Side-chain recognition between a nanobody and a DUF6898 protein

The target was a DUF6898 domain-containing protein from a Rhodospirillales bacterium: MEYKNVKLRKVYFEFHQVGRARKCVAIDPITGREITMVCAPGYSVSALKKMAARKLAYVIWKDREKRRQT

The starting binder was a nanobody (VHH): QVQLQESGGGLVQAGGSLRLSCAASGRLSSNALMAWFRQTPGKEREFVAAIRWSSGTTLYADSVKGRLTISRGNAKNTVSLQMNVLKPDDTAVYYCAAAPGGPGSSWRYWGQGTQVTVSS

Co-folded model of the target and the binder:
């Protein structure tokens, strides 16, 4: 099932270093939902943001589908 | 369980300033995200700003950047919203909200709101 119908208005990001790992947190301000992604070095900030936003959209879609089935 | 209480709202002339405060009671996770929202009657609640409790990292809606500043307050378990160069469009009920952070997080806790009215 594709999550393409989930339209996030604005996604916010936090970046922080935890030891040798860089982490990106994507936050949907409407729901307060967030995801954390550990990323390998060498990815641009833009690429990391896109990847994290896609994961967040999936999580929000999955939450909405679970509600529909109950 | 967390309870949130806003204070500092009121009536102010355009161009003026207000400082809102939100006190949290109960246990918030160290990774909590504290936020301000605002709402005018008949409109959807609007995100204004948030701060990550542990790191102090701030997030702002584009509409308020540069005029409104979220910070951790001087008192324990408080956040503040400094509101400068206020415009009539800033008139709204302002709500404090908190999310515990991490997997499964959402805006679980909400205050009752404080009215801000900006006269032209």
């Amino acid at each position: 099932m594709e999550y393409k119908n989930v339209k996030l208005r604005k996604v916010y990001f936090e970046f922080h270093q935890v030891g040798r790992a860089r982490k990106c947190v994507a936050i949907d301000p409407i729901t307060g939902r967030e995801i954390t992604m550990v990323c390998a070095p060498g990815y641009s900030v833009s690429a990391l943001k896109k990847m994290a936003a896609r994961k967040l959209a999936y999580v929000i879609w999955k939450d909405r589908e679970k509600r529909r089935q109950t | 369980q967390v309870q949130l209480q806003e204070s500092g709202g009121g009536l102010v002339q355009a161009g003026g300033s207000l400082r809102l405060s939100c006190a949290a009671s109960g246990r918030l996770s160290s990774n909590a995200l504290m936020a301000w929202f605002r709402q005018t009657p008949g409109k959807e609640r609007e995100f204004v700003a948030a701060i990550r409790w542990s790191s102090g990292t701030t997030l702002y809606a584009d509409s308020v950047k540069g005029r409104l500043t979220i910070s951790r307050g001087n008192a324990k378990n408080t956040v503040s919203l400094q509101m400068n160069v206020l415009k009539p469009d800033d008139t709204a009920v302002y709500y404090c909200a908190a999310a515990p952070g991490g997997p499964g997080s959402s805006w679980r806790y909400w205050g009752q709101g404080t009215q801000v009215t900006v006269s032209s």

The site comprised the target's strand residues Y12 to E14, V25, I27 and G32 to E34, loop residues K10 and P29 to T31, and helical residues I60 and D63. Each chain is numbered sequentially, without an antibody scheme. All structures and outcomes were computed, and none was checked by experiment.

In the starting model, the binder's framework residues F47 and Y60 and CDR2 residue L59 met target Y12, with F47 also against target P29. Binder D62 formed a salt bridge with target K10, and R52 in CDR2 bridged target E14 and E34. In CDR3, the backbone of G102 hydrogen-bonded to target E34, while W107 lay along the target's P29 to G32 segment. Every substitution was made in the binder, and each variant was compared with the current lead, initially this design.

G102E/W107Y was predicted to be deleterious. The CDR3 tyrosine kept tryptophan's hydrogen bonds to the backbone of target P29 and T31 and extended its packing to P29 and I30. The glutamate, however, lost glycine's backbone bond to target E34. An acid may have been unwelcome near that carboxylate, although the two effects were not separated.

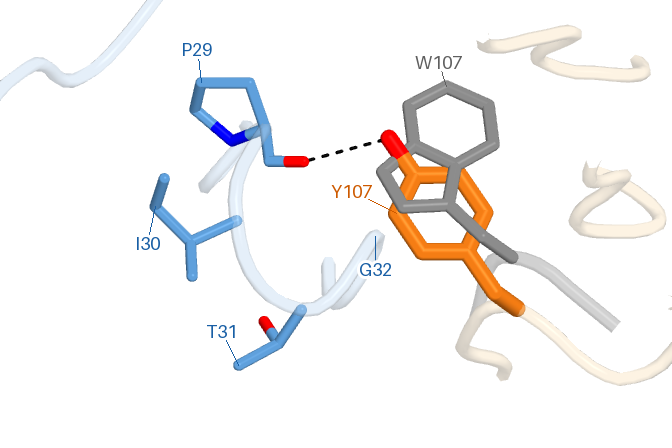
W107Y beside target P29, I30, T31 and G32, with the old side chain gray, the new one orange and target residues blue. The close-ups each come from a single predicted structure, whose polar contacts are dashed; only those that persist from model to model count as bonds in the text.

The combination T57S/G101I/G102D/P103A was predicted to be deleterious. Binder positions 57 and 101 remained marginal to the interface, and alanine gave up proline's faint contact with target R33. Aspartate at 102 lost the backbone bond to target E34, so the variant surrendered an interaction and gained none.

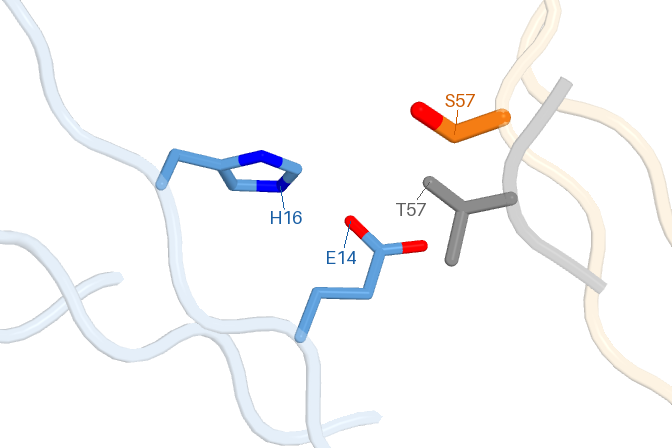
T57S with target E14 and H16.

For L59K/S105N, the predicted effect was neutral. The CDR2 lysine still packed on target Y12, as its long aliphatic stem allows, and added a salt bridge to target E14. Asparagine in CDR3 only skimmed the surface, and binder G102 lost its bond to target E34. Gain and loss may have cancelled, and the lead was unchanged.

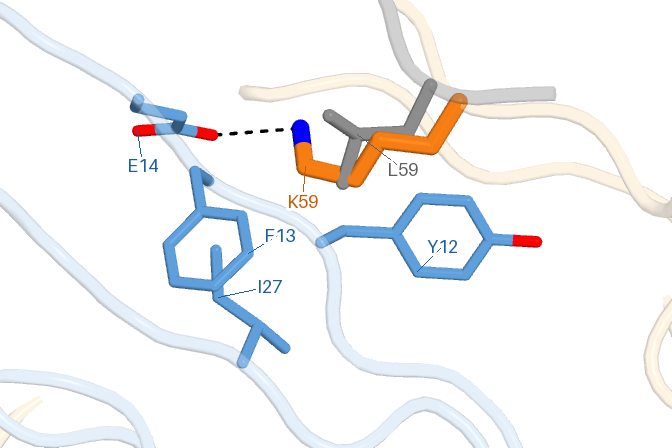
L59K with target Y12, F13, E14 and I27.

G101Q/G104S, which replaced two CDR3 glycines, was predicted to be deleterious. Neither new side chain found a firm partner. Binder T57 gained packing on target E14 and the P103 backbone bonded to target R33, but G102 released target E34. The loop apparently exchanged contacts at a net cost.

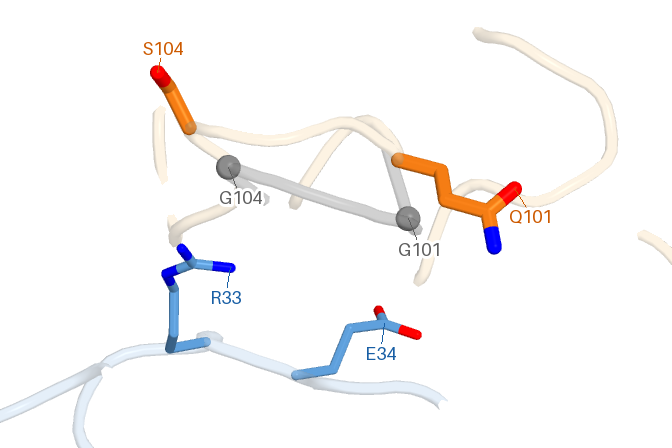
G101Q and G104S with target R33 and E34.

N31D/G102R/S106R/W107F gave a deleterious prediction. The new residues at 31 in CDR1 and 102 in CDR3 had no lasting contacts. R106 reached a salt bridge with target D63 but sat near the like charges of target R33 and R67, a plausible penalty. Phenylalanine at 107 kept its packing and main-chain pairing but, lacking a side-chain donor, lost the hydrogen bond to the backbone of target P29.

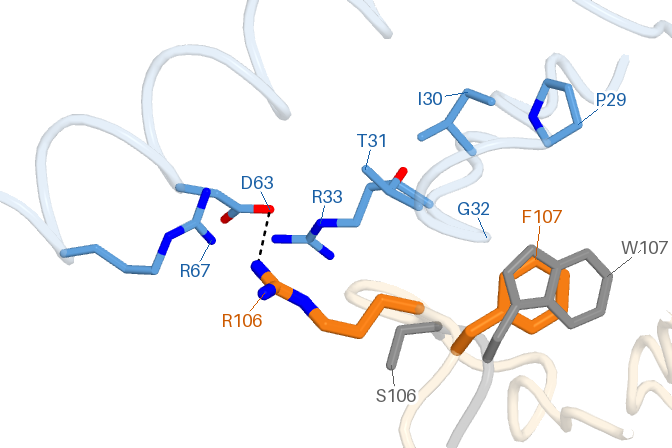
W107F and S106R with target P29 to R33, D63 and R67.

The CDR3 pair P103R/S105Y was predicted to be deleterious. Despite their size, both side chains merely grazed the target around R33, as their predecessors had. Binder S106 gained a hydrogen bond to the backbone of target T31, while G102 lost its bond to target E34. The added bulk bought no packing.

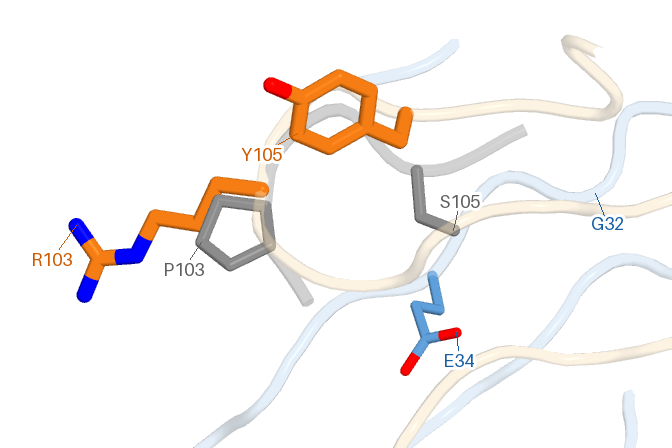
S105Y and P103R with target G32 and E34.

With L33I/R52L/L59I/S106Q, the prediction was strongly deleterious. Leucine at 52 could not replace arginine's salt bridges to target E14 and E34, and the binder shifted. I33 in CDR1 packed on target E34, I59 reached target V25 and I27, and Q106 stayed peripheral. New backbone bonds formed in CDR3, but binder Y60 and D62 lost their hold on target Y12 and K10. The extra nonpolar contact seemed a poor exchange for these polar anchors.

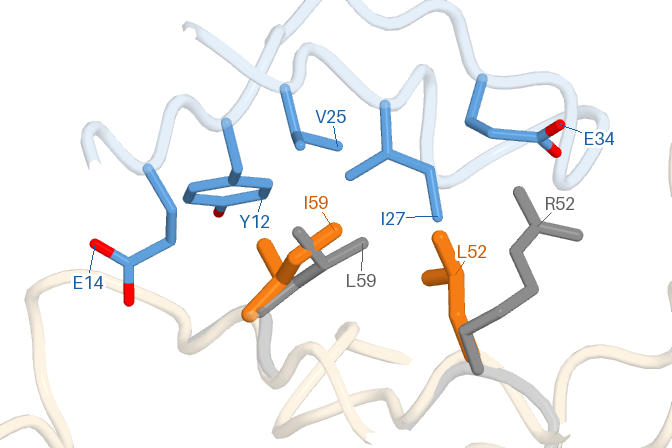
L59I and R52L with target Y12, E14, V25, I27 and E34, the old binder laid onto the new pose.

A99R/W107Y was predicted to be strongly deleterious. At the base of CDR3, alanine had scarcely met target G32, whereas arginine bonded to its backbone and formed a salt bridge with target E34. Meanwhile, binder G102 lost that glutamate, and position 107 lost its main-chain pairing with target T31. The arginine may have pushed the loop out of register despite its own attractive contacts.

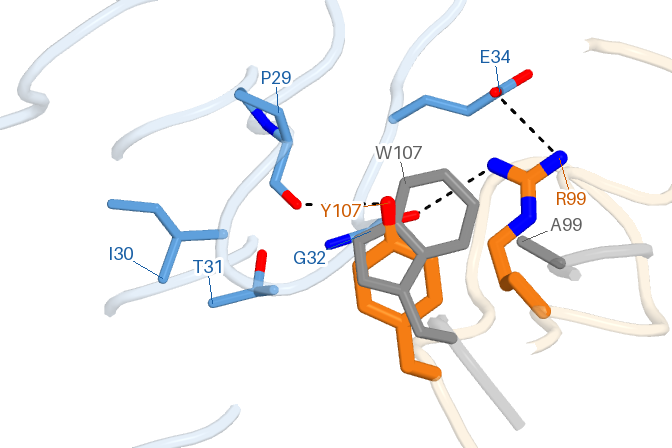
W107Y and A99R with target P29 to G32 and E34.

The variant R52N/G102H was predicted to be strongly deleterious. No reliable pose emerged, so its contacts could not be read. Both replaced residues had bonded to target E34, and asparagine has neither the reach nor the charge with which arginine had also held target E14.

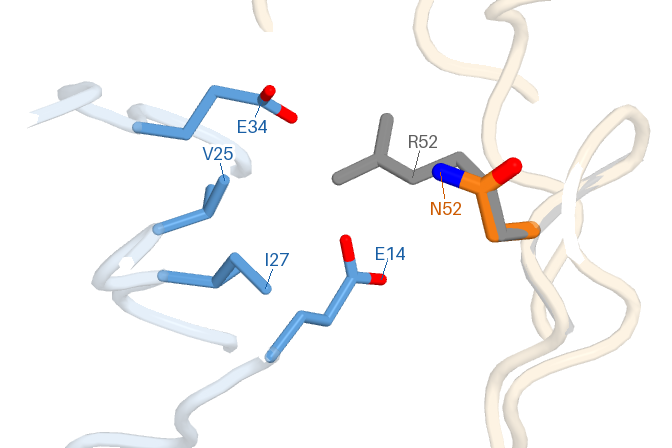
R52N with target E14, V25, I27 and E34, the variant laid onto the earlier pose.

R52H/G101N/G104K/S106F drew a strongly deleterious prediction, and the model could not place the binder with confidence. The three replaced CDR3 residues had made only faint contacts. Suspicion therefore fell on position 52, where a short, largely uncharged histidine would poorly match the target's two glutamates, though altered loop shape could have contributed.

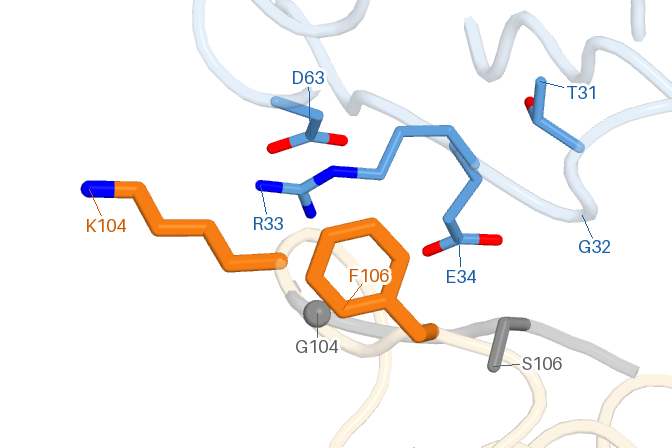
S106F and G104K with target T31 to E34 and D63.

L59M/S106Y was predicted to be beneficial and became the current lead. Methionine preserved leucine's packing on target Y12. In CDR3, where serine had hardly reached the surface, tyrosine packed on target R33, and the backbone of binder G104 gained a bond to that arginine. Aromatic rings pack well against arginine, which offered a reasonable explanation, but neither substitution was tested alone.

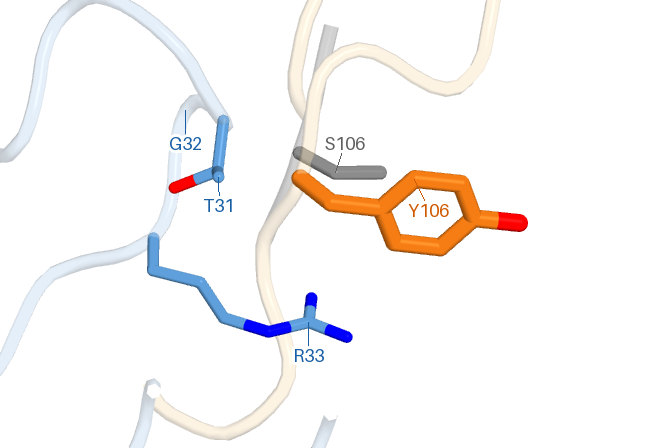
S106Y with target T31, G32 and R33.

On this new background, M59L/W107Y was predicted to be deleterious. The restored leucine touched target Y12 and P29, and Y107 again covered target P29 to G32. Elsewhere, binder F47 moved from target Y12 toward I30, Y60 lost its backbone bond to target Y12, and binder K65 approached the like charge of target K10. A loosened framework contact may have outweighed the local gains.

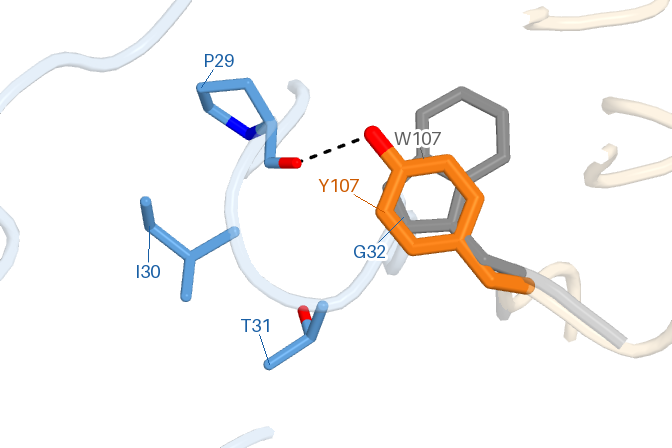
W107Y with target P29, I30, T31 and G32.

The prediction for S105H/Y106F was deleterious. Histidine hydrogen-bonded to target E34 in place of serine's backbone bond to target R33. Phenylalanine did not keep tyrosine's packing on that arginine, and binder G102 and G104 lost their backbone bonds to the target. An aromatic ring at 106 was thus insufficient here, whether because of the missing hydroxyl or the altered neighbor.

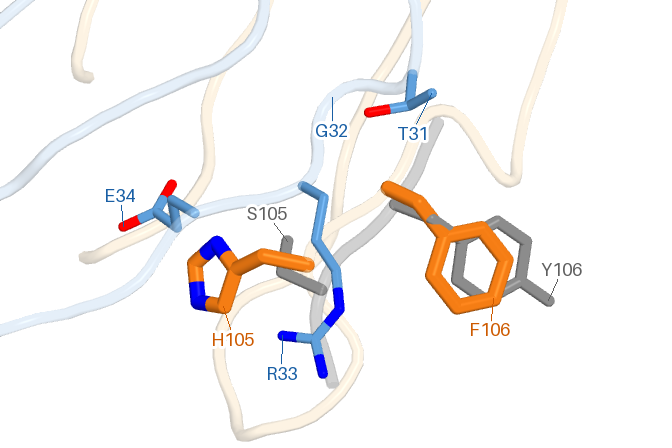
Y106F and S105H with target T31, G32, R33 and E34.

T57K/M59I/S105Y/Y106E was predicted to be strongly deleterious. In CDR2, lysine packed on target E14 without a salt bridge, and isoleucine stayed on target Y12. In CDR3, E106 paired with target R67 but lay close to the like charge of target D63, and binder positions 104 and 105 lost their backbone bonds to target R33. Like arginine earlier, glutamate at 106 met both attraction and repulsion in this mixed-charge patch.

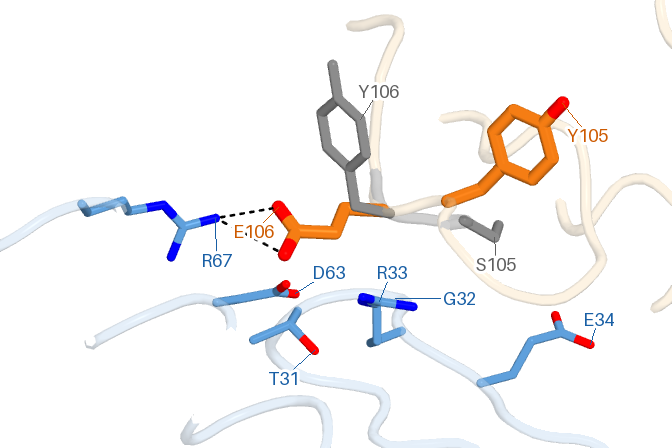
Y106E and S105Y with target T31 to E34, D63 and R67.

For R52V/G102K, the predicted effect was strongly deleterious, with no dependable binding geometry. Valine removed the charge that had paired with target E14 and E34. Lysine at 102 replaced another partner of E34, and its positive charge in CDR3 evidently could not stand in for the one lost from CDR2.

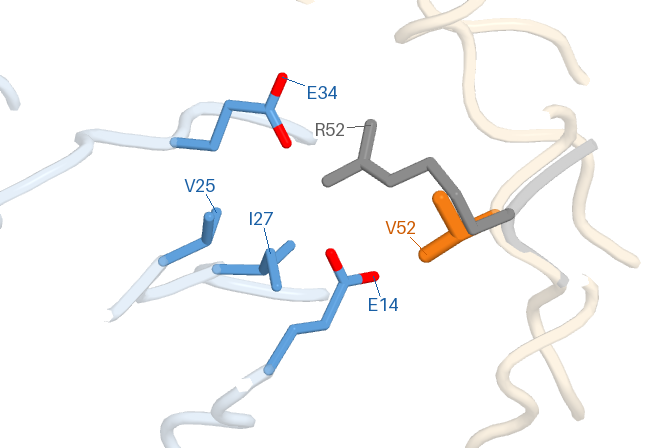
R52V with target E14, V25, I27 and E34, the variant laid onto the earlier pose.

T57H/G104S was predicted to be beneficial and was carried forward as the current lead. Threonine in CDR2 had only brushed target E14, whereas histidine packed on it and formed a hydrogen bond, with binder R52 keeping its salt bridges. The backbone bond to target R33 passed from binder position 104 to P103. Histidine was the likelier contributor, although the pair was not separated.

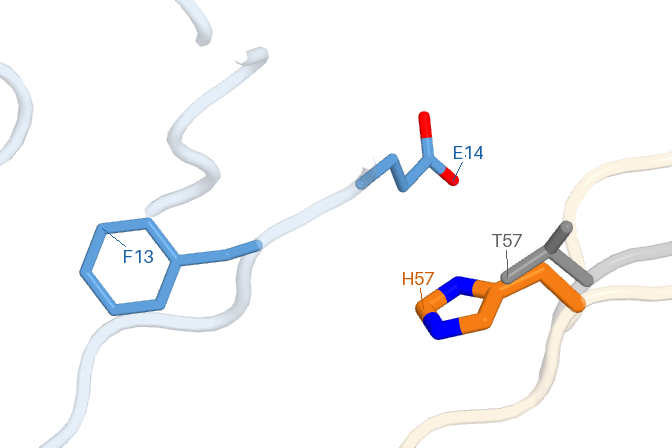
T57H with target F13 and E14.

G101P/G102R was predicted to be neutral, leaving the lead in place. Neither new CDR3 residue held a persistent contact, and the backbone bonds from binder 102 and 103 to target E34 and R33 disappeared. Binder S105 instead hydrogen-bonded to both target residues. The G102 bond thus appeared dispensable when the loop found another way to hold this strand.

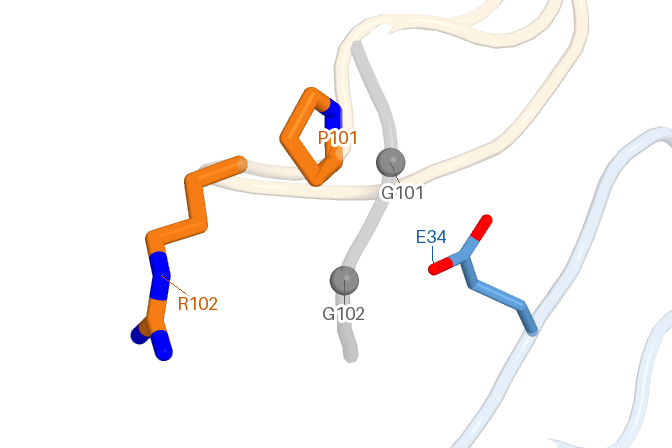
G102R and G101P with target E34, the old binder laid onto the new pose.

The pair R52L/Y106K was predicted to be strongly deleterious and yielded no trustworthy pose. Leucine removed the salt bridges to target E14 and E34, while lysine replaced a tyrosine that in this lead rested only lightly near target R33. The loss of arginine was the more probable cause, in keeping with the other substitutions at 52.

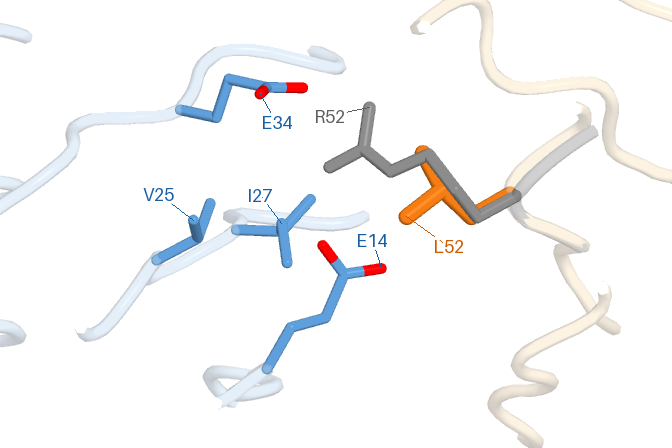
R52L with target E14, V25, I27 and E34, the variant laid onto the earlier pose.

P100E/G101P/G102Q/W107Y was predicted to be beneficial and became the current lead. The new residues at 100 to 102 made little or no contact, and the backbone bonds from binder 102 and 103 were lost. Y107 kept tryptophan's hydrogen bonds and spread across target P29 to G32, while binder L33, F47 and M59 gained packing on target G32, I30 and P29, respectively. W107Y had appeared in deleterious variants, so its value may have depended on a reshaped CDR3, but the contacts did not settle this.

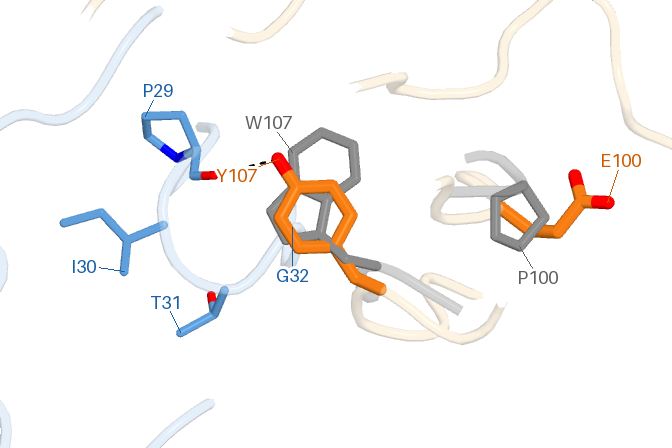
W107Y and P100E with target P29, I30, T31 and G32.

This design was the best overall, with a confidently modelled interface predicted to be far better than the starting one. It carried T57H/L59M/P100E/G101P/G102Q/G104S/S106Y/W107Y: QVQLQESGGGLVQAGGSLRLSCAASGRLSSNALMAWFRQTPGKEREFVAAIRWSSGHTMYADSVKGRLTISRGNAKNTVSLQMNVLKPDDTAVYYCAAAEPQPSSYYRYWGQGTQVTVSS

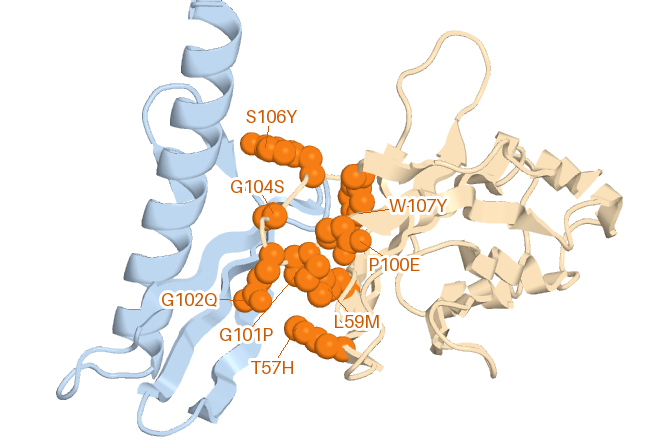
The final complex, with the target pale blue, the binder pale orange and side chains that differ from the start as orange spheres.

The predictions favored, above all, arginine at binder position 52, spanning target E14 and E34. Every variant that replaced it was strongly deleterious in the models, though each also carried other substitutions. Beside it they favored histidine at 57, hydrogen-bonded to target E14, and a flexible nonpolar methionine at 59, on target Y12, I27 and P29. The framework completed this face, with F47 on target P29 and I30, the Y60 backbone bonded to target Y12, and D62 paired with target K10.

In CDR3, the predictions favored an aromatic hydrogen-bond donor at 107, tryptophan or tyrosine according to context, with its main chain paired to target T31. In the final model, tyrosine at 106 packed on target T31 and R33 and hydrogen-bonded to target D63, serine at 104 bonded to target R33 and E34, and a small alanine at 99 rested on target G32. Positions 100 to 102 could change without supplying contacts. Features to avoid, judging from the combinations modelled, were loss of R52, either charge at 106, acids at 102, arginine at 99, bulky rings at 105, and new contacts gained at the expense of the backbone bonds to target Y12 and T31.